# Designing a nanobody against an HK97-gp10 family phage protein

A leucine offers its oily side chain from a helix of the target, amid a surface otherwise rich in lysines and glutamates. The target is an HK97-gp10 family putative phage morphogenesis protein from Holdemanella, and the binder is a nanobody whose recognition loops are CDR1, CDR2 and CDR3.

Target sequence: MRVQIEGLAEMKKALTKKKVAVEKVASAVAKAGEKAEQTAKNLVPKDSGDLRDSIQHRFASGGKTIFIEALAKNKKGVEYAQYVEFGTKKHGDAQPFMRPAQSLGKKVLIEECKKLVETK

Starting nanobody: QVQLVESGGGSVQAGGSLRLSCAASGSIFDIIAMGWYRQAPGKQRELVAAIFMGDYTNYADFVKGRFTISRDNAKNTVYLQMNSLKPEDTAVYYCKALVPLSLSTSDDYDYWGQGTQVTVSS

Folding the sequences together gives this model.
Amino acid sequence: MRVQIEGLAEMKKALTKKKVAVEKVASAVAKAGEKAEQTAKNLVPKDSGDLRDSIQHRFASGGKTIFIEALAKNKKGVEYAQYVEFGTKKHGDAQPFMRPAQSLGKKVLIEECKKLVETK
Amino acid sequence: QVQLVESGGGSVQAGGSLRLSCAASGSIFDIIAMGWYRQAPGKQRELVAAIFMGDYTNYADFVKGRFTISRDNAKNTVYLQMNSLKPEDTAVYYCKALVPLSLSTSDDYDYWGQGTQVTVSS
């Protein structure tokens, strides 16, 4: 399962208007990703260390795009994070960890970008 | 600092209903998750229900649709509606909140309420 940390599009107009340096924007994206990854690891069910250990963030688009991924596979080689996240009748109730982490990552990204706009 | 105040506990007969409330106050950037745990005498504390940022929920298997967690974002308050109560539900119910210390740190903190007693008599 993979989710993108959003919020940069909402801030792009203000960042451009204030001429915020690209490397400062990339730093804000990195902070959001780090916080979201840690949050997903804190929320994931602890009875599967493999799922927790597979949680990582990944940069794209020159550091302006970030994904949170959970890549653990079951005995059949199938990624199973989505079954934990959404639940199924056979796998039990939803145990959200990725989507709450994505939501917090968005808030962090927006707050870090606001700081950059306010200081410039 | 975050403070959690539970209310709504008490005594009911089996089959009855209670509604627990937990209000969070203090310097709060945001709340990642809020939920309810319970502990009966001689037993380990166990998850009952949690609600997460984005309004996603998790229920323990023993709930089996009898309890509903909800929140009021404007009041930083979570509720547990408990229906069809059984004597086995007798416990101290604790509110828990997972709160980021700041948006710039890697550490989140768990905050706990003092607990509220729920007693279900047959």

That leucine is the target's Leu43. The site around it combines helical surface with a loop running from Asp93 to Pro96. Numbering is sequential along each chain, not by an antibody scheme.

Every mutation is made in the nanobody, and each design is built on and compared with the working design, the best so far. All structures and outcomes here are computed, and none has been checked by experiment.

## Design 1: Leu103Tyr

Problem: What happens when a CDR3 leucine becomes a larger aromatic residue?

Solution: Predicted affinity increases. Leu103 lies against the target's Val108 and Glu111, and tyrosine keeps these while reaching Leu104 and Lys107. The broad ring probably covers more nonpolar surface, including the hydrocarbon stem of the lysine. This becomes the working design.

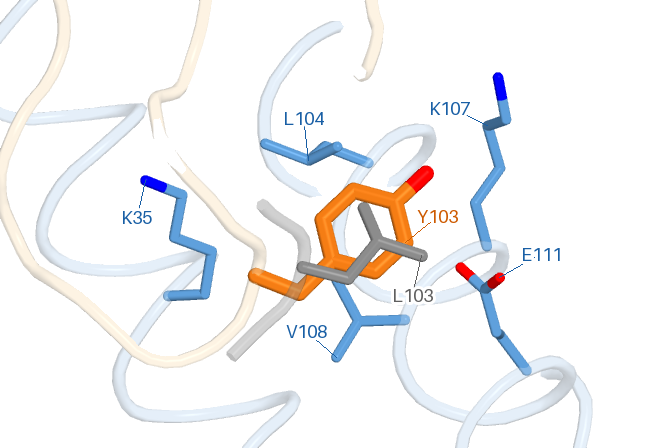
Leu103Tyr, with the old side chain gray, the new one orange, and target residues including Leu104, Lys107, Val108 and Glu111 blue. The close-ups each come from a single predicted structure, whose polar contacts are dashed; only those that persist from model to model count as bonds in the text.

## Design 2: Tyr59Phe

Problem: Does the hydroxyl of this CDR2 tyrosine matter?

Solution: Its removal is predicted to be tolerated, with the ranking about the same. Either residue hydrogen-bonds to the target's Asp93 through its own backbone, which needs no hydroxyl. The working design stays as it is.

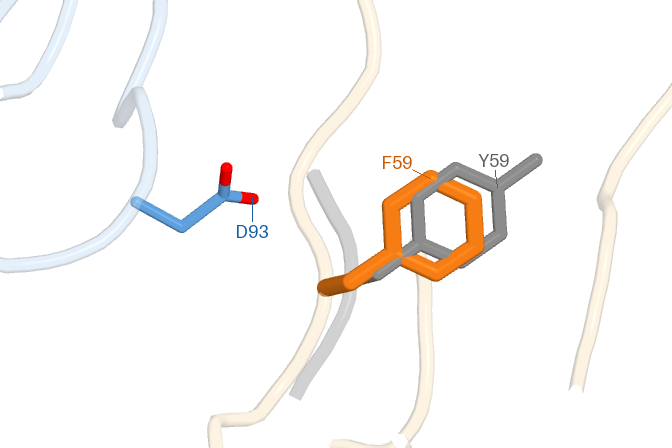
Tyr59Phe beside target Asp93.

## Design 3: Met53Ile/Tyr59Phe

Problem: What if Tyr59Phe is paired with a branched side chain at CDR2 position 53?

Solution: The pair ranks higher. Ile53 keeps methionine's contacts with the target's Ser103, Leu104 and Lys107 and adds Pro100, which Met53 touched in the starting design but not the working one. Phe59 retains its backbone bond, and the binder's Asn58 settles against target Gln95.

Since Tyr59Phe alone is neutral, isoleucine is the likely source of the gain, perhaps because its stiffer shape fits the helix more snugly. Both mutations are carried forward.

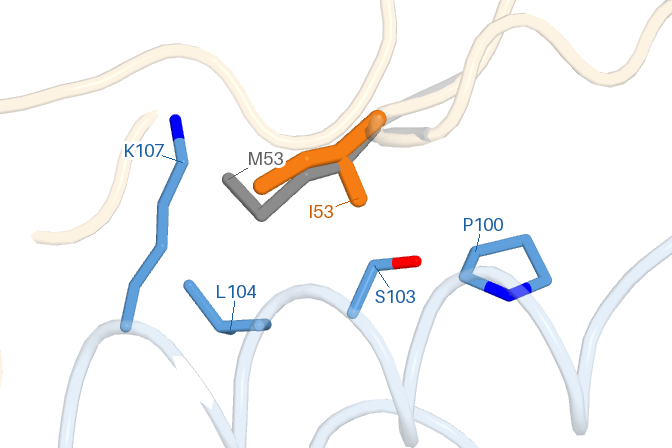
Met53Ile with target Pro100, Ser103, Leu104 and Lys107.

## Design 4: Phe59Lys/Ser106Gly/Asp107Pro

Problem: How does a lysine in CDR2 combine with a glycine and proline in CDR3?

Solution: The design ranks far lower, and no reliable complex is predicted. In the working design, Phe59 bonds to target Asp93, Ser106 rests against target Gln38, and the binder's Asp107 grazes target Lys35. Glycine loosens a backbone and proline restricts it, so CDR3 may change shape, but the mutations cannot be separated here. None is kept.

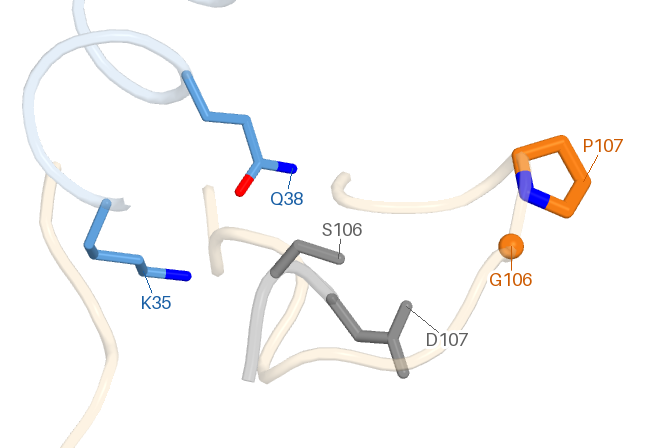
Ser106Gly/Asp107Pro near target Lys35 and Gln38, overlaid on the earlier pose.

## Design 5: Ser106Gly

Problem: What does this glycine do by itself?

Solution: It is predicted to be severely damaging, and the nanobody's placement is again uncertain. Removing the side chain that meets target Gln38 may leave CDR3 less anchored and more mobile in this sequence. The working design keeps its serine.

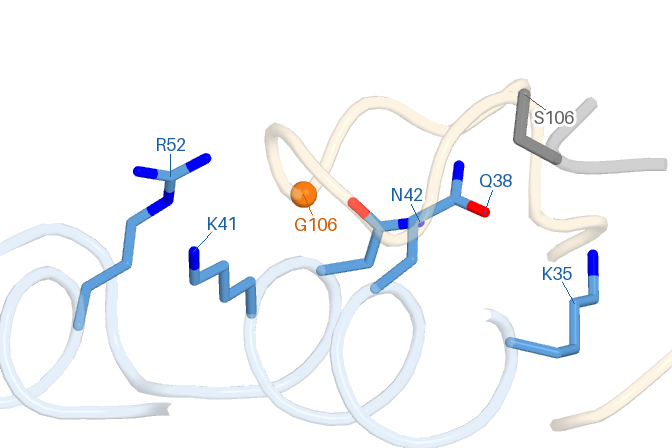
Ser106Gly near target Lys35, Gln38 and Asn42, overlaid on the earlier pose.

## Design 6: Phe29Trp/Ser106Gly/Asp107Pro

Problem: What if the glycine and proline are accompanied by a tryptophan in CDR1?

Solution: This combination is expected to enhance affinity. Phe29 has no consistent contact, whereas Trp29 lies across the target's Leu104, Lys107 and Glu111. Gly106 forms backbone hydrogen bonds with target Lys35 and Gln38, which Pro107 touches only lightly.

The binder's Tyr103 gives up target Leu104, Lys107 and Val108 and gains Glu112. Its neighbor Ser104 hydrogen-bonds to that glutamate, and the binder's Asp108 adds a hydrogen bond to target Thr39.

The large indole may supply an anchor that lets CDR3 settle differently, although Phe29Trp is never tried alone. The same glycine that fares badly in designs 4 and 5 fits here, so its context matters. All three mutations enter the working design.

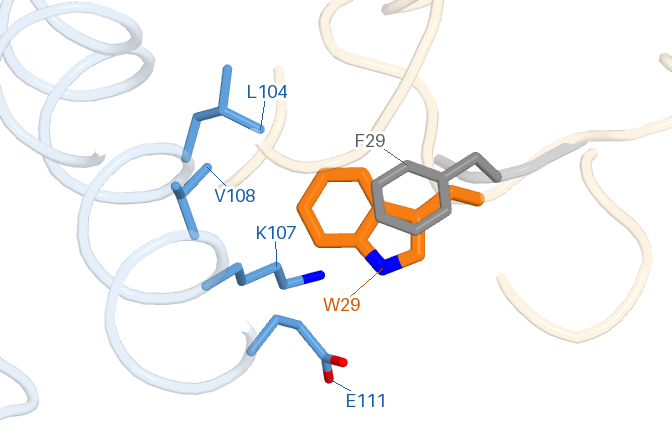
Phe29Trp with target Leu104, Lys107, Val108 and Glu111.

## Design 7: Gly54Arg/Phe59Tyr

Problem: What follows from placing arginine in CDR2 and restoring Tyr59?

Solution: Predicted affinity decreases sharply, with no dependable binding geometry. Gly54 only skims target Ser103, and Phe59 now just brushes target Asp93. Tyrosine and phenylalanine were interchangeable earlier, so suspicion falls on arginine, which may crowd the helix or distort the loop. Neither mutation is kept.

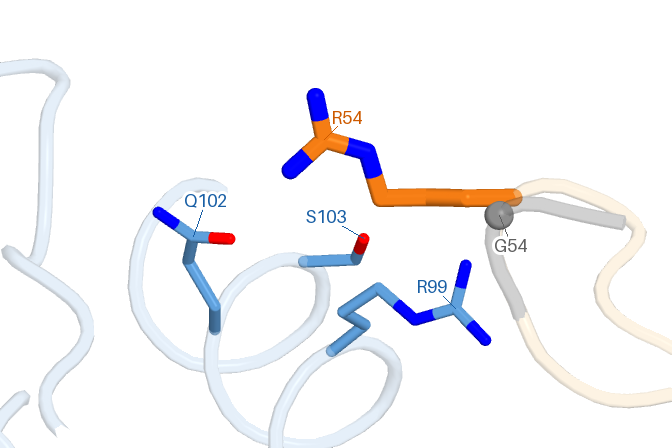
Gly54Arg near target Arg99, Gln102 and Ser103, overlaid on the earlier pose.

## Design 8: Gly54Thr

Problem: How does a smaller, uncharged side chain fare at position 54?

Solution: It ranks far lower, again without a trustworthy complex. Glycine's slight contact with target Ser103 does not explain so large a loss. CDR2 may need a backbone turn that glycine adopts easily, or there may be no room for a side chain. Gly54 stays.

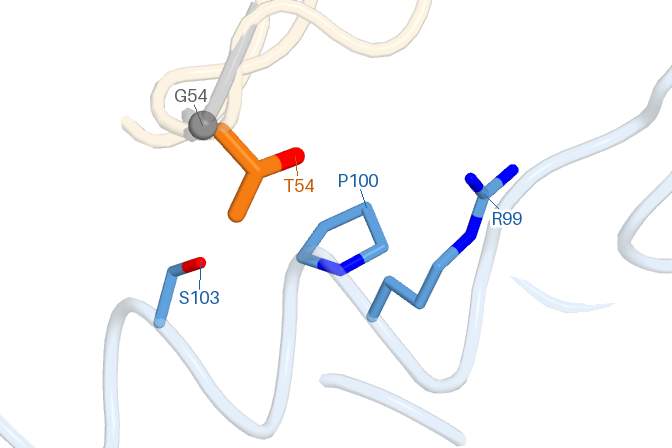
Gly54Thr near target Arg99, Pro100 and Ser103, overlaid on the earlier pose.

## Design 9: Ile53Thr/Tyr103Gly/Thr105Ser

Problem: What is the effect of smaller residues in both CDR2 and CDR3?

Solution: They are expected to reduce affinity. Thr53 keeps target Pro100 and hydrogen-bonds to Lys107, but loses Ser103 and Leu104. Gly103 gives up tyrosine's contacts with target Glu111 and Glu112, and Ser105 loses a marginal one with Lys35. The binder's Asp30 gains packing against target Lys107, yet the gains apparently cannot repay the lost coverage. The working design is unchanged.

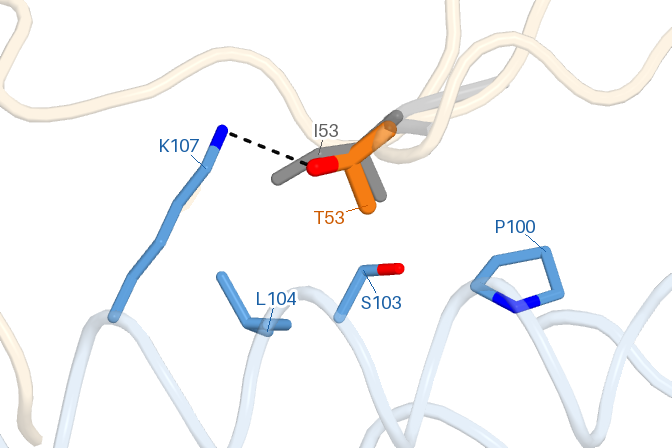
Ile53Thr with target Pro100, Ser103, Leu104 and Lys107.

## Design 10: Tyr56Pro/Asn58Asp/Leu98Glu

Problem: How does the nanobody respond to a proline and an acid in CDR2, plus an acid in CDR3?

Solution: The set is predicted to be highly damaging, and the complex cannot be placed reliably. Beforehand, Tyr56 covers the target's Pro96, Arg99 and Pro100. Asn58 hydrogen-bonds to the target's Ala94 backbone and touches Gln95, while Leu98 meets target Leu43.

Proline removes the aromatic face, aspartate cannot donate a hydrogen bond as asparagine can, and glutamate brings charge to an oily contact. Any of these could be responsible, and all are discarded.

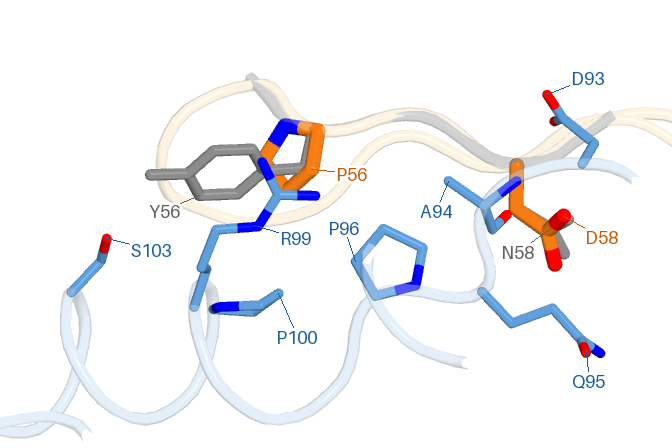
Tyr56Pro/Asn58Asp along target Asp93 to Pro96, Arg99 and Pro100, overlaid on the earlier pose.

## Design 11: Asp30Glu/Leu98Pro/Asp108Glu

Problem: What happens when aspartates in CDR1 and CDR3 are lengthened and Leu98 becomes proline?

Solution: The design ranks much lower. Glu30 touches target Lys107 without aspartate's salt bridge, and Pro98 hardly reaches target Leu43. Glu108 trades a salt bridge to target Lys35 and hydrogen bonds to Thr39 and Asn42 for salt bridges to Lys46 and Arg52.

The binder's Tyr103 leaves target Glu111 and gains Lys31, Ile53 loses target Lys107, and Ser104 loses its bond to target Glu112. The nanobody seems to shift, so conserving charge does not guarantee the same fit. Nothing is carried forward.

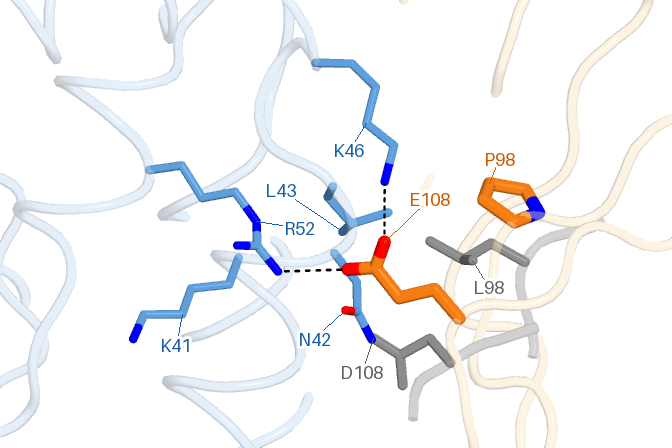
Asp108Glu/Leu98Pro with target Asn42, Leu43, Lys46 and Arg52, the old binder overlaid on the new pose.

## Design 12: Phe52Tyr

Problem: What does a hydroxyl do on this CDR2 ring?

Solution: It is predicted to be tolerated, with no real change in rank. Both rings sit against the target's Leu43, Pro96 and Pro100. Hydrogen bonds from the binder's Asn58 to target Ala94 and from Ser104 to target Glu112 disappear, suggesting that neither is indispensable. Phe52 is retained.

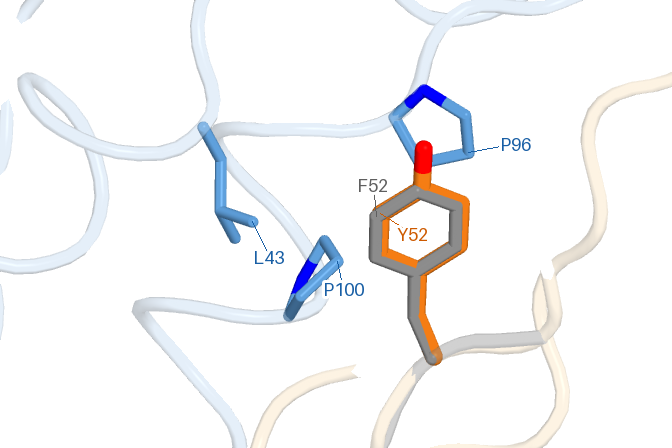
Phe52Tyr with target Leu43, Pro96 and Pro100.

## Design 13: Ala33Asp/Asp108Ile

Problem: What if CDR1 gains an acid while CDR3 exchanges one for isoleucine?

Solution: Predicted affinity decreases. Asp33 presses against target Leu43, which alanine scarcely touches. Ile108 contacts target Lys35, Gln38 and Thr39 but cannot make aspartate's salt bridge or hydrogen bonds. The binder's Ser104 gains a backbone bond to target Lys35, and Thr105 reaches target Glu34.

Each mutation plausibly mismatches its surroundings, with charge against a leucine and hydrocarbon among polar groups. Both are dropped.

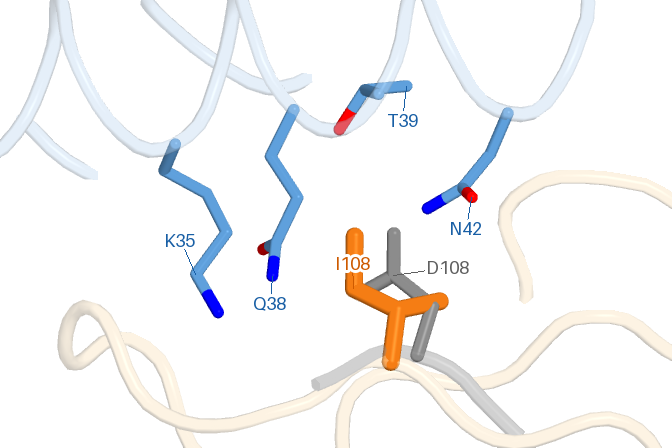
Asp108Ile with target Lys35, Gln38, Thr39 and Asn42.

## Design 14: Ile32Leu/Leu98Ile/Gly106Ala

Problem: How do conservative substitutions in CDR1 and CDR3 add up?

Solution: Together they are expected to reduce affinity greatly. Leu32 keeps target Thr39 and Leu43 but loses Leu104. Ile98 only brushes target Asn42 and Leu43, and Ala106 lacks glycine's backbone bonds to target Lys35 and Gln38.

The binder's Ser104 and Asp108 lose hydrogen bonds to target Glu112 and Thr39, respectively, while its Asp30 and Pro100 gain packing against target Lys107 and Leu104. Exact shape appears to matter, though no single mutation can be blamed. The working design stands.

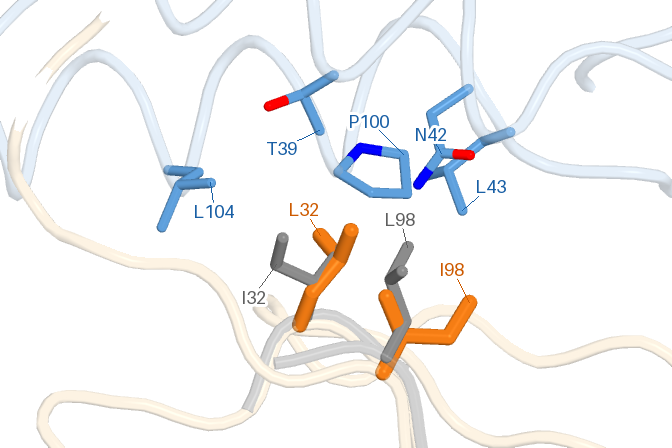
Ile32Leu/Leu98Ile with target Thr39, Asn42, Leu43 and Leu104.

## Design 15: Ile32Leu/Gly54Asp

Problem: How does Leu32 fare alongside an aspartate in CDR2?

Solution: The pair ranks far lower and yields no credible docking. Leucine replaces the isoleucine spanning target Thr39, Leu43 and Leu104, while aspartate replaces the glycine beside target Ser103. Positive, neutral and negative replacements for Gly54 have now all accompanied large losses, hinting at geometry rather than charge, though Leu32 may contribute here. Neither is adopted.

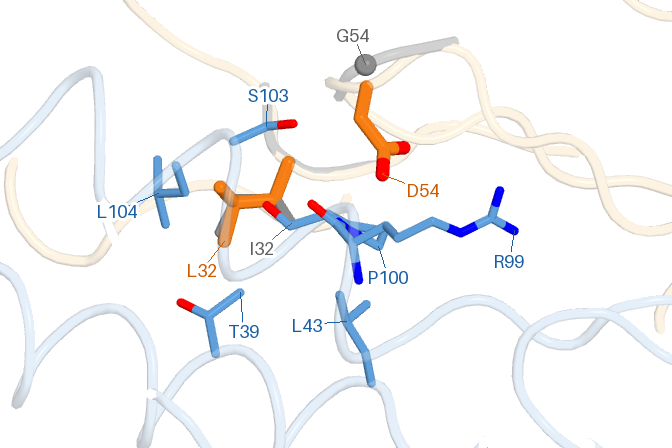
Ile32Leu/Gly54Asp near target Thr39, Leu43, Ser103 and Leu104, overlaid on the earlier pose.

## Design 16: Ile32Trp

Problem: What does a large aromatic side chain do at CDR1 position 32?

Solution: It is predicted to be strongly damaging, leaving the binding mode unresolved. Isoleucine fits among the target's Thr39, Leu43 and Leu104, where two helices meet, and an indole is probably the wrong size and shape for that space. Ile32 remains.

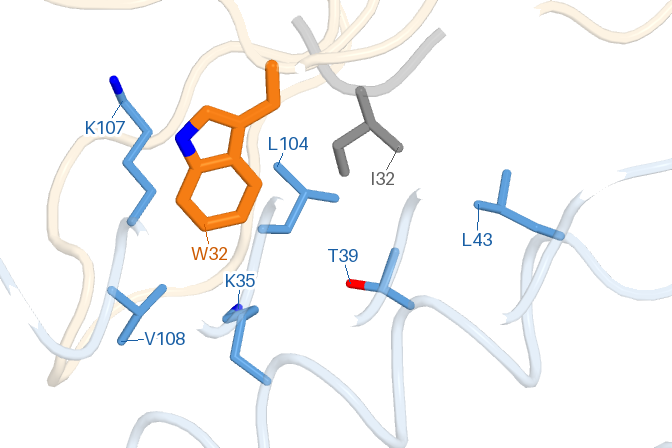
Ile32Trp near target Thr39, Leu43 and Leu104.

## Design 17: Ile53Arg

Problem: How does a long, positive side chain behave at CDR2 position 53?

Solution: Predicted affinity decreases steeply, and no convincing complex emerges. Ile53 lies against the target's Pro100, Ser103, Leu104 and Lys107. Arginine would bring charge to a largely nonpolar contact, near a lysine that may repel it. Isoleucine is kept.

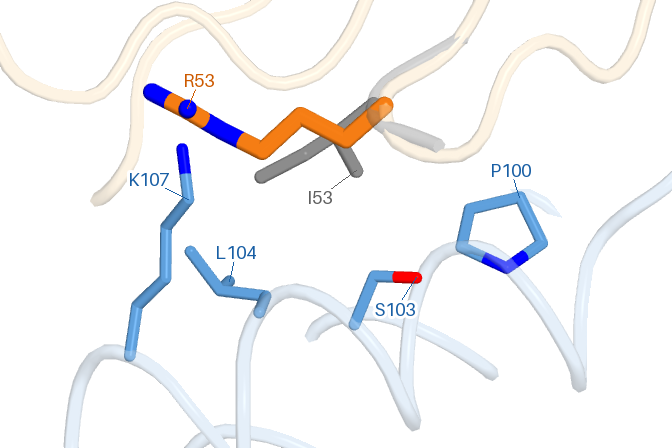
Ile53Arg near target Pro100, Ser103, Leu104 and Lys107, overlaid on the earlier pose.

## The resulting nanobody

The best overall is design 6, carrying Phe29Trp/Met53Ile/Tyr59Phe/Leu103Tyr/Ser106Gly/Asp107Pro. It ranks far higher than the start, and its interface is predicted with confidence.

Final sequence: QVQLVESGGGSVQAGGSLRLSCAASGSIWDIIAMGWYRQAPGKQRELVAAIFIGDYTNFADFVKGRFTISRDNAKNTVYLQMNSLKPEDTAVYYCKALVPLSYSTGPDYDYWGQGTQVTVSS

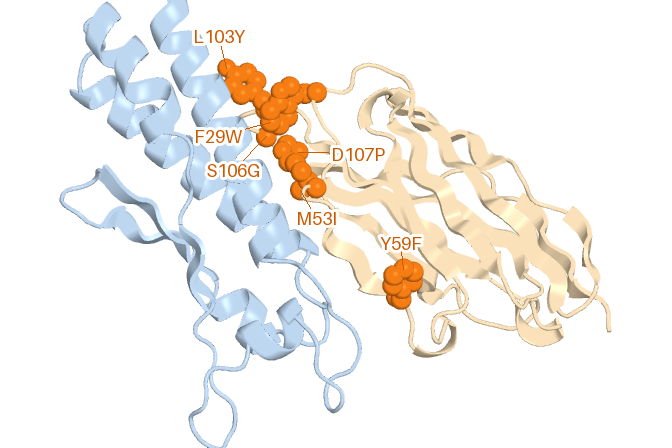
The whole final complex, with the target pale blue, the binder pale orange, and side chains that differ from the start as orange spheres.

## What this target wants from a binder

The predictions favor well-fitted hydrophobic side chains over the target's Leu43, Pro96, Pro100 and Leu104. The binder supplies branched residues at Ile32, Ile53 and Leu98, and aromatic rings at Tyr56 and position 52, where phenylalanine or tyrosine serves. Further along the helix, the favored design sets Trp29 against target Leu104, Lys107 and Glu111, and Tyr103 against target Glu111 and Glu112.

Around this core, the predictions favor short polar groups: the binder's Asp30 for target Lys107, Asp108 for target Lys35, Thr39 and Asn42, and Asn58 for the target's loop. Position 54 appears to need glycine, whereas Gly106 is favored only in the company of Trp29 and Pro107.

They argue against a bulky ring at position 32, charge against the nonpolar core, and trimming the side chains that cover it. Even conservative swaps deserve caution, since in combination they can undo the predicted fit.